The binder covered a patch of short helical segments and neighboring loops on RutF, a DIM6/NTAB-family flavin reductase (NADH-FMN oxidoreductase) from Rhodothalassium salexigens. The starting design, a 71-residue minibinder, laid its first two helices across this patch and extended a loop beside it. All structures and outcomes here were computed, so they are predictions of binding and not measurements.

Target sequence: MLKAVDDMPFHPLTDPGEADLRAYRNALGRYPTGVAIVIAGGGGYQPVGITINSFASVSLDPPLVLWSVERSSSAVDAFTHAPGFTISILAADQGAIARQFATSKHSPAERLIGAPLADGPGGVPMVEDAAARFDCHLEATFPGGDHVIIVGRVHHFDYDDGQTLLFQDGGFGAAG

Starting binder: GLSEEQRAAIEEARAFYAEQFKRNKDPEVRRQLLESYLDIVEEIAEGGVSSDFPYIGFGEEDVEEARRLFQ

In silico complex, binder last:
């Protein structure tokens, strides 16, 4: 007897095949996220920047945010040791910036070249006209499996009311 | 052929890089802007854009490399 589409079996992760792992990534993609550019700097570090979709708020008092970086990233040393970083939540029309800071064809430092950046209050660059921007000090790091969880303490921020860039199911969208 | 989503993404990239080209007069910056534009257009046309963002954190360099090795 045939059943409705909702009767699909669960995918195991206790002994997953490649199809199960691909489905797991697809399931994670069902959750819509914003898209942000994180730029590290200060303390003699050359600025580096990457695109993320892992931004989350943590605490209002003290004002803490988090995100994560893959351990194998060439930028991991900068993000886990530089004293400051900025987070720029991208506006709906900033998909090209998101792609520039995500491409493996340029180093994390090269990704900044020609991008519409301005120095933030702490001297670390941030994206012009982003929907929201946070100027952070590195607060703490925690292990996160194949990633490092990075907690920032926000010292300055701004925002506007425009539409934001969304990422869901492997594609860009807009909200606001 | 390109999908409507790919075409829209390429047009957005074209407009963005054209604007940055106007804003930057340094020939070396302009050369990299053109290179970046062409690389992004190629990635969009190959469908790589949906595979460039990990769903948890980032490490786009390694995710993209692993995906290329499977193709």
């Amino acid at each position: 007897m045939l059943k409705a589409v909702d009767d699909m079996p669960f995918h195991p992760l206790t002994d997953p095949g490649e199809a199960d792992l691909r489905a797991y990534r697809n399931a994670l993609g069902r959750y819509p996220t914003g898209v942000a550019i994180v730029i590290a700097g200060g303390g003699g570090y050359q600025p580096v920047g990457i695109t993320i979709n892992s931004f989350a708020s943590v605490s209002l008092d003290p004002p803490l945010v988090l995100w994560s970086v893959e351990r194998s990233s060439s930028a991991v040393d900068a993000f886990t040791h530089a004293p400051g970083f900025t987070i720029s939540i991208l506006a709906a029309d900033q998909g090209a910036i998101a792609r520039q800071f995500a491409t493996s064809k340029h180093s994390p430092a090269e990704r900044l070249i020609g991008a519409p950046l301005a120095d933030g209050p702490g001297g670390v660059p941030m994206v012009e006209d982003a929907a929201a921007r946070f100027d952070c000090h590195l607060e703490a790091t925690f292990p996160g499996g194949d990633h490092v969880i990075i907690v920032g303490r926000v010292h300055h921020f701004d925002y506007d009311d425009g539409q934001t860039l969304l990422f869901q199911d492997g594609g860009f969208g807009a909200a606001g | 052929g390109l999908s409507e989503e790919q075409r829209a993404a390429i047009e957005e990239a074209r407009a963005f890089y054209a604007e940055q080209f106007k804003r930057n007069k340094d020939p070396e910056v302009r050369r990299q802007l053109l290179e970046s534009y062409l690389d992004i257009v190629e990635e969009i046309a190959e469908g790589g854009v949906s595979s460039d963002f990990p769903y948890i954190g980032f490490g786009e360099e390694d995710v993209e490399e692993a995906r290329r090795l499977f193709q």

## Variant 1: Arg23Phe + Asp52Glu

Arg23Phe + Asp52Glu scored below the starting design, which remained the current lead. Arg23, in the first helix, had formed a salt bridge with target Glu128, while loop residue Asp52 had only grazed target Ala102. Phenylalanine cannot pair with a carboxylate, a plausible cost, but the variant could not be placed reliably and its contacts were unknown.

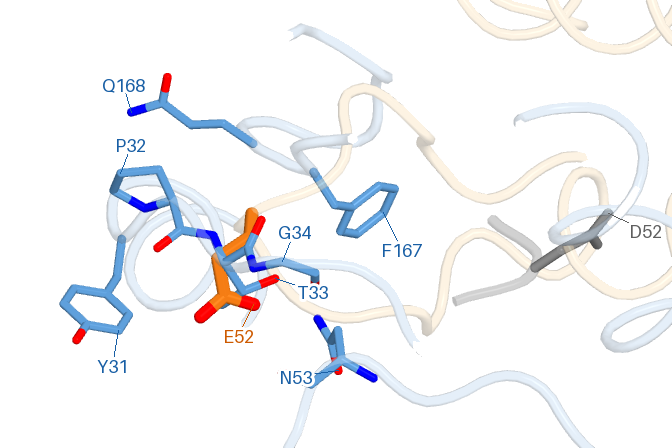
Asp52Glu overlaid on the earlier pose near target Asn53 and Phe167, with the old side chain gray, the new one orange and target residues blue. Only one of the repeated predictions is pictured each time, with dashes for its possible hydrogen bonds; the text follows the consensus of the predictions, so the two can differ.

## Variant 2: Tyr17Phe

Tyr17Phe was predicted to bind more weakly and was dropped. In the first helix, Tyr17 had both packed against target Gln100 and hydrogen-bonded to it. Removing the hydroxyl presumably cost that bond, although the variant's pose was too uncertain to show it.

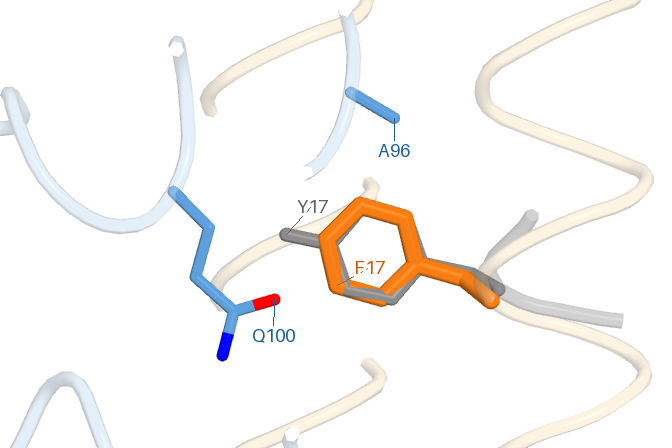
Tyr17Phe beside target Ala96 and Gln100.

## Variant 3: Asp39Glu + Ser50Tyr + Ile56Val

Asp39Glu + Ser50Tyr + Ile56Val was predicted to be neutral and was not kept. In the second helix, Glu39 gave up a hydrogen bond to target His106 for a salt bridge with target Lys105. In the loop, Tyr50 gained packing against target Ala102, Phe167 and Phe172, Val56 lost a marginal contact, and Asp52 paired with target Arg25 as the pose moved. The new contacts brought no net advantage.

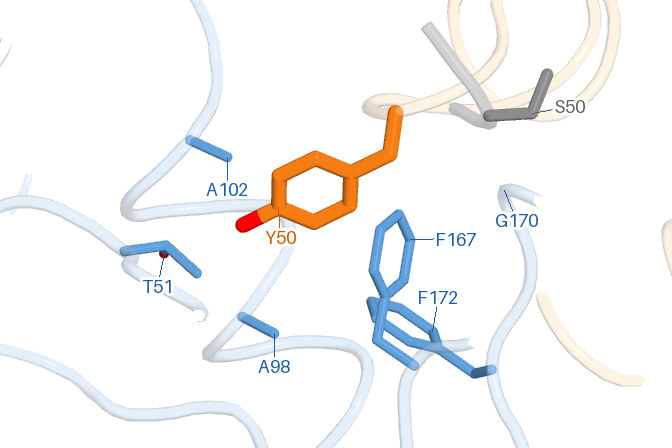
Ser50Tyr among target Ala102, Phe167 and Phe172.

## Variant 4: Phe58Leu

Phe58Leu scored level with the current lead and was set aside. Neither side chain at this loop position touched the target consistently. The pose shifted, separating binder Phe53 from target Thr51 and binder Tyr55 from target Leu28, which suggested that those contacts mattered little.

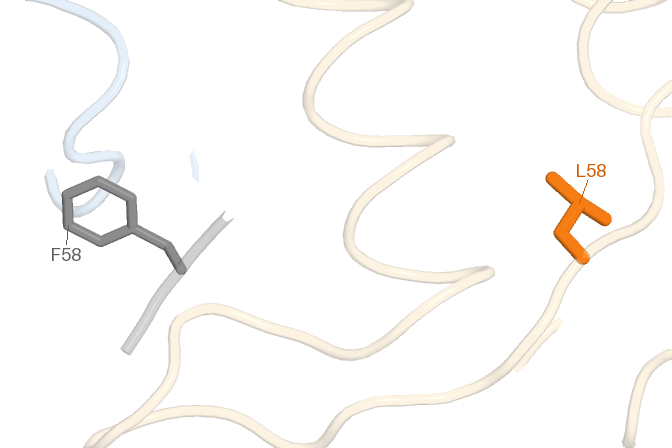
Phe58Leu, with the old binder overlaid on the new pose and no target residue near enough to draw.

## Variant 5: Gln32His + Ser36Thr

Gln32His + Ser36Thr was predicted to bind more tightly and became the current lead. Both edits lay in the second helix. His32 preserved glutamine's packing against target His106 and Ile113 and its hydrogen bond to the backbone of target Glu110, and it also packed against Glu110. Ser36 had only brushed target His106, whereas Thr36 rested on target Gln100. A ring and an added methyl group may have filled the interface better, though their contributions could not be separated. The pose moved, and the same two loop contacts lapsed.

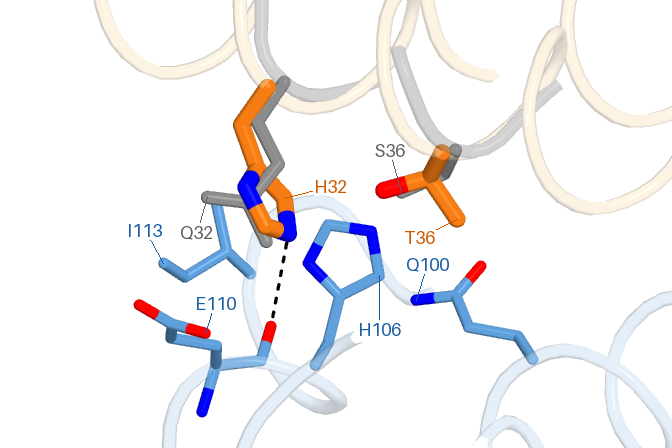
Gln32His + Ser36Thr with target Gln100, His106, Glu110 and Ile113.

## Variant 6: Phe16Tyr

Predicted to be beneficial, Phe16Tyr was carried forward. This first-helix ring still lay against target Ala96, Ile97 and Pro116, and its new hydroxyl hydrogen-bonded to target Gln100. Adding a polar bond while preserving nonpolar packing probably explained the gain, which came even though binder Thr36 lost contact with Gln100.

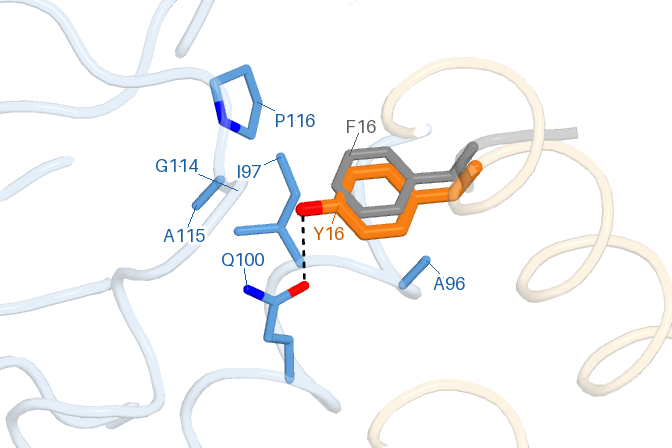
Phe16Tyr with target Ala96, Ile97, Gln100 and Pro116.

## Variant 7: Tyr16Phe + Tyr55Leu

Tyr16Phe + Tyr55Leu was expected to hurt binding and was discarded. Phe16 kept its packing but lost the hydrogen bond to target Gln100. In the shifted pose, Leu55 made a backbone hydrogen bond with target Asn53, and binder Thr36 returned to Gln100. Neither apparently compensated, consistent with the value of the hydroxyl at position 16.

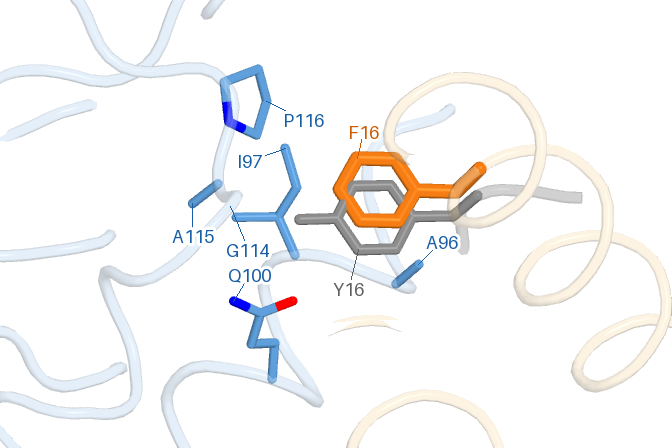
Tyr16Phe with target Ala96, Ile97, Gln100 and Pro116.

## Variant 8: Leu33Asn + Phe53Trp + Arg67Lys

Leu33Asn + Phe53Trp + Arg67Lys scored far below the current lead. Leu33, in the second helix, had packed against target Gly114, but the smaller, polar Asn33 hardly reached it. Trp53 lost the loop's packing against target Asn53 and Phe167, and Lys67, in the third helix, lost a glancing contact with target Lys105. Binder Gln20 also left target Pro116, while Thr36 met target His106. Glycine leaves backbone exposed for a neighbor to cover, so losing leucine may have been costly, but no edit was isolated.

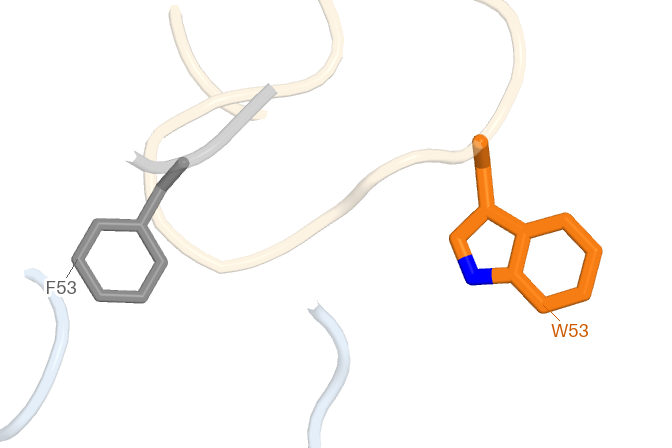
Phe53Trp, with the old binder overlaid on the new pose and no target residue within drawing range.

## Variant 9: Leu33Met + Glu43Asp

The prediction for Leu33Met + Glu43Asp was weaker binding, and the current lead stood. Met33 still covered target Gly114. Further along the second helix, the shorter Asp43 exchanged a hydrogen bond to target Thr103 for a salt bridge with target Lys105. As the pose shifted, binder Ile40 also left Thr103, and Thr36 met target His106. The loss of both Thr103 contacts or methionine's greater flexibility could have been responsible.

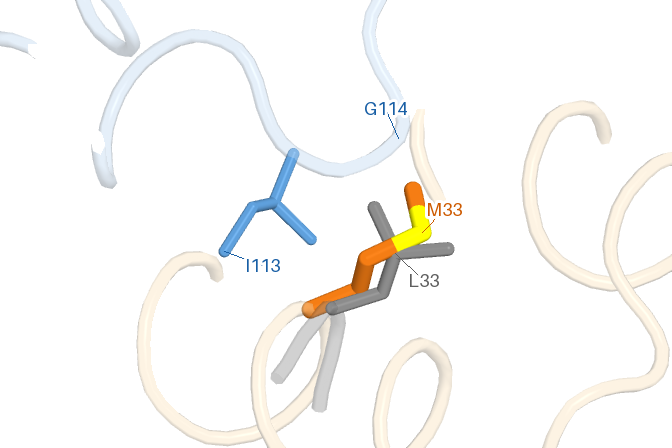
Leu33Met against target Ile113 and Gly114.

## Variant 10: Glu35Asp + Asp52Glu + Phe53Tyr

Glu35Asp + Asp52Glu + Phe53Tyr left predicted binding essentially unchanged and was not adopted. The pose moved, Asp35 in the second helix lost a faint contact with target His106, and position 52 remained unengaged. Tyr53 gave up the packing against target Asn53 and Phe167 at no evident cost, suggesting that the same loss was not the main problem in variant 8.

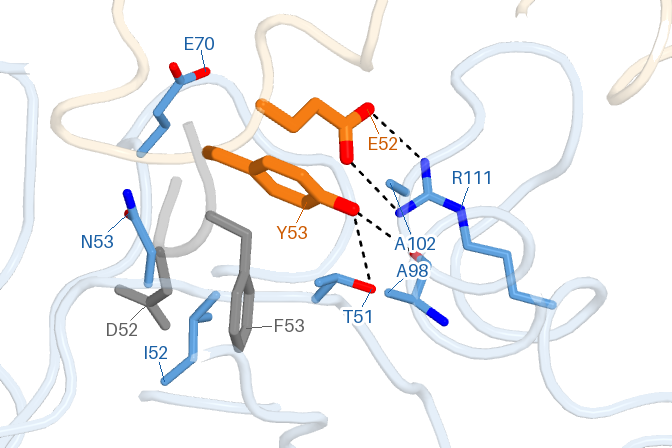
Asp52Glu + Phe53Tyr near target Thr51, Asn53 and Ala102, with the old binder overlaid on the new pose.

## Variant 11: Leu33Gln + Asp52Tyr

Leu33Gln + Asp52Tyr was predicted to be deleterious and was dropped. Gln33 still packed against target Gly114 in a shifted pose, while Tyr52 only skimmed target Arg25 and Phe167. The contacts did not explain the decline, though leucine's branched, nonpolar shape may have suited this spot better than an amide.

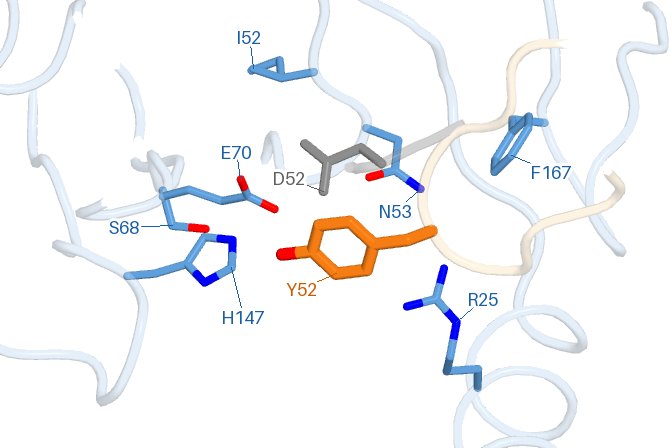
Asp52Tyr near target Arg25 and Phe167.

## Variant 12: Glu42Ala

Glu42Ala scored about the same as the current lead, which was retained. Alanine removed a salt bridge between the second helix and target Lys105, and the pose shifted. Exposed ion pairs often contribute little because water solvates both partners well, and that may have applied here.

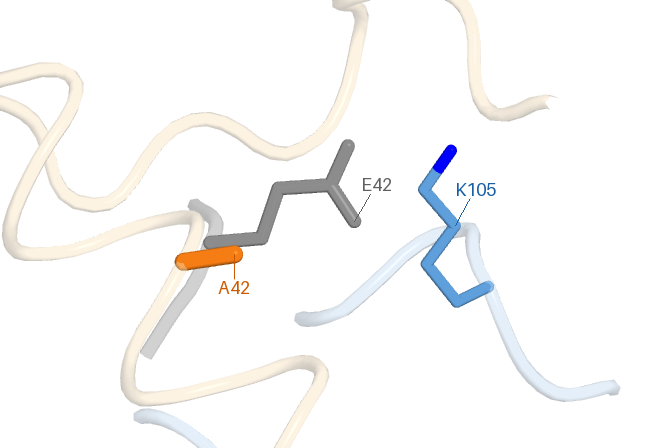
Glu42Ala beside target Lys105.

## Variant 13: Arg23His + Ile44Gln

Arg23His + Ile44Gln was predicted to bind much more weakly and was rejected. Shorter and mostly uncharged, His23 lost the salt bridge to target Glu128. In the second helix, Gln44 scarcely met target Arg99, against which isoleucine had packed. The pose moved, and binder Ile40 left target Thr103. Both helices thus lost contacts, and either edit could have dominated.

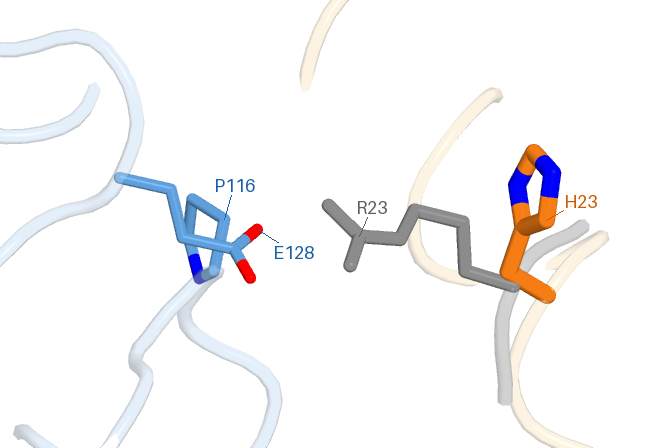
Arg23His near target Pro116 and Glu128.

## Variant 14: Tyr17Phe

Made this time in the current lead, Tyr17Phe was again expected to hurt and was not kept. The ring still packed against target Gln100, but the hydrogen bond was gone. Binder Ile40 moved from target Thr103 to Gln100, and Thr36 met target His106. The repeated result pointed to the hydroxyl, which the neighboring Tyr16 apparently could not replace.

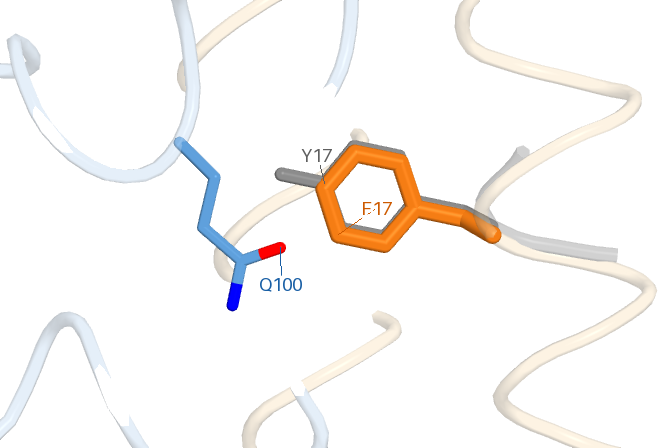
Tyr17Phe against target Gln100.

## Variant 15: Glu35Lys + Tyr55Asp + Ile56Leu

Glu35Lys + Tyr55Asp + Ile56Leu scored above the current lead and replaced it. Lys35 only brushed target His106, as glutamate had, and loop positions 55 and 56 had no lasting target contact before or after. The pose shifted, but the contacts did not account for the gain.

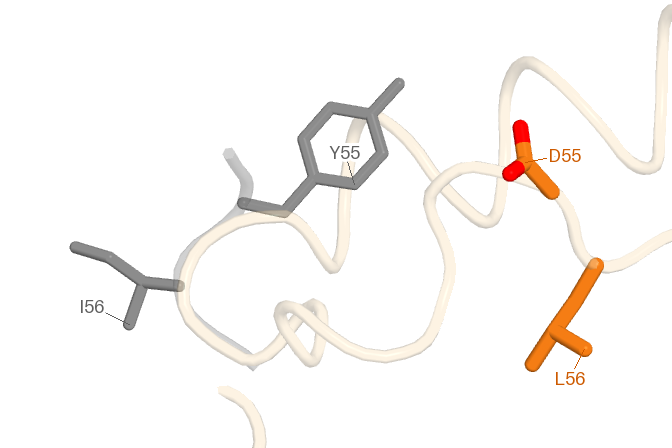
Tyr55Asp + Ile56Leu, with the old binder overlaid on the new pose and no target residue near enough to draw.

## Variant 16: Glu42Lys

Glu42Lys was predicted to be neutral and was not adopted. Reversing the charge removed the salt bridge with target Lys105 and left no stable contact. Together with the alanine variant, this suggested that the ion pair was dispensable.

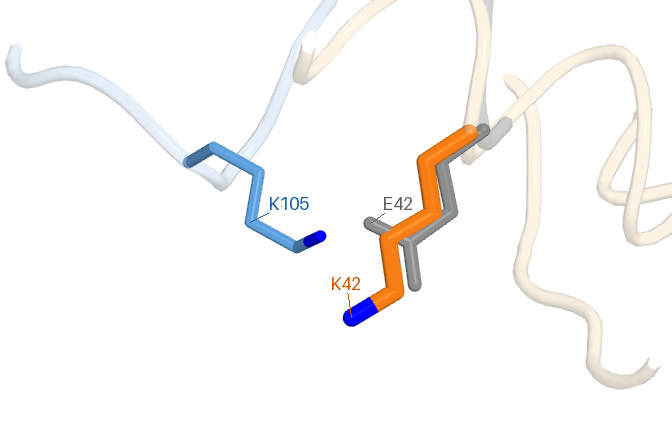
Glu42Lys beside target Lys105.

## The resulting design

Variant 15 was the best overall, carrying Phe16Tyr + Gln32His + Glu35Lys + Ser36Thr + Tyr55Asp + Ile56Leu. It scored far above the starting design, and its interface was modelled with confidence.

Final binder: GLSEEQRAAIEEARAYYAEQFKRNKDPEVRRHLLKTYLDIVEEIAEGGVSSDFPDLGFGEEDVEEARRLFQ

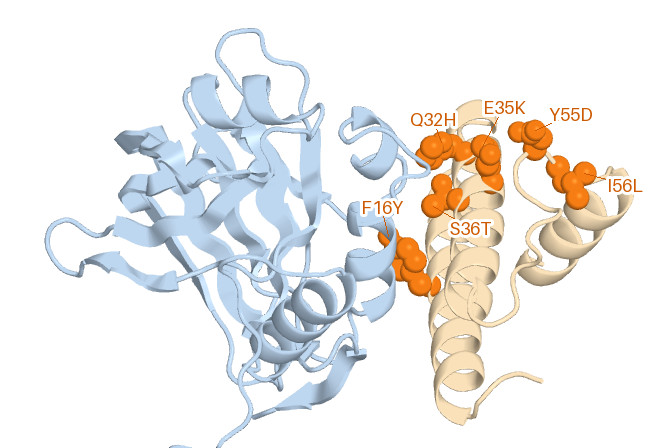
The final complex, with the target pale blue, the binder pale orange and the changed side chains as orange spheres.

## What the predictions favored

The first two helices carried the interface. The clearest preference was for tyrosine at binder positions 16 and 17, each hydrogen-bonding to target Gln100, with Tyr16 also covering target Ala96, Ile97 and Pro116. His32, against target His106, Glu110 and Ile113, was favored as a pair with Thr36.

Evidence from combined edits supported keeping a long cation at 23 for target Glu128, leucine at 33 over target Gly114, glutamate at 43 to reach target Thr103, and a nonpolar side chain at 44 against target Arg99. Binder Glu12, Gln20, Val29 and Ile40 also made contacts but were never varied.

The predictions argued against removing either tyrosine hydroxyl and, less directly, against shortening Arg23 or Glu43 or making positions 33 and 44 polar. Position 42 tolerated both loss and reversal of charge, and extra contacts from the binder's loop brought no demonstrated benefit.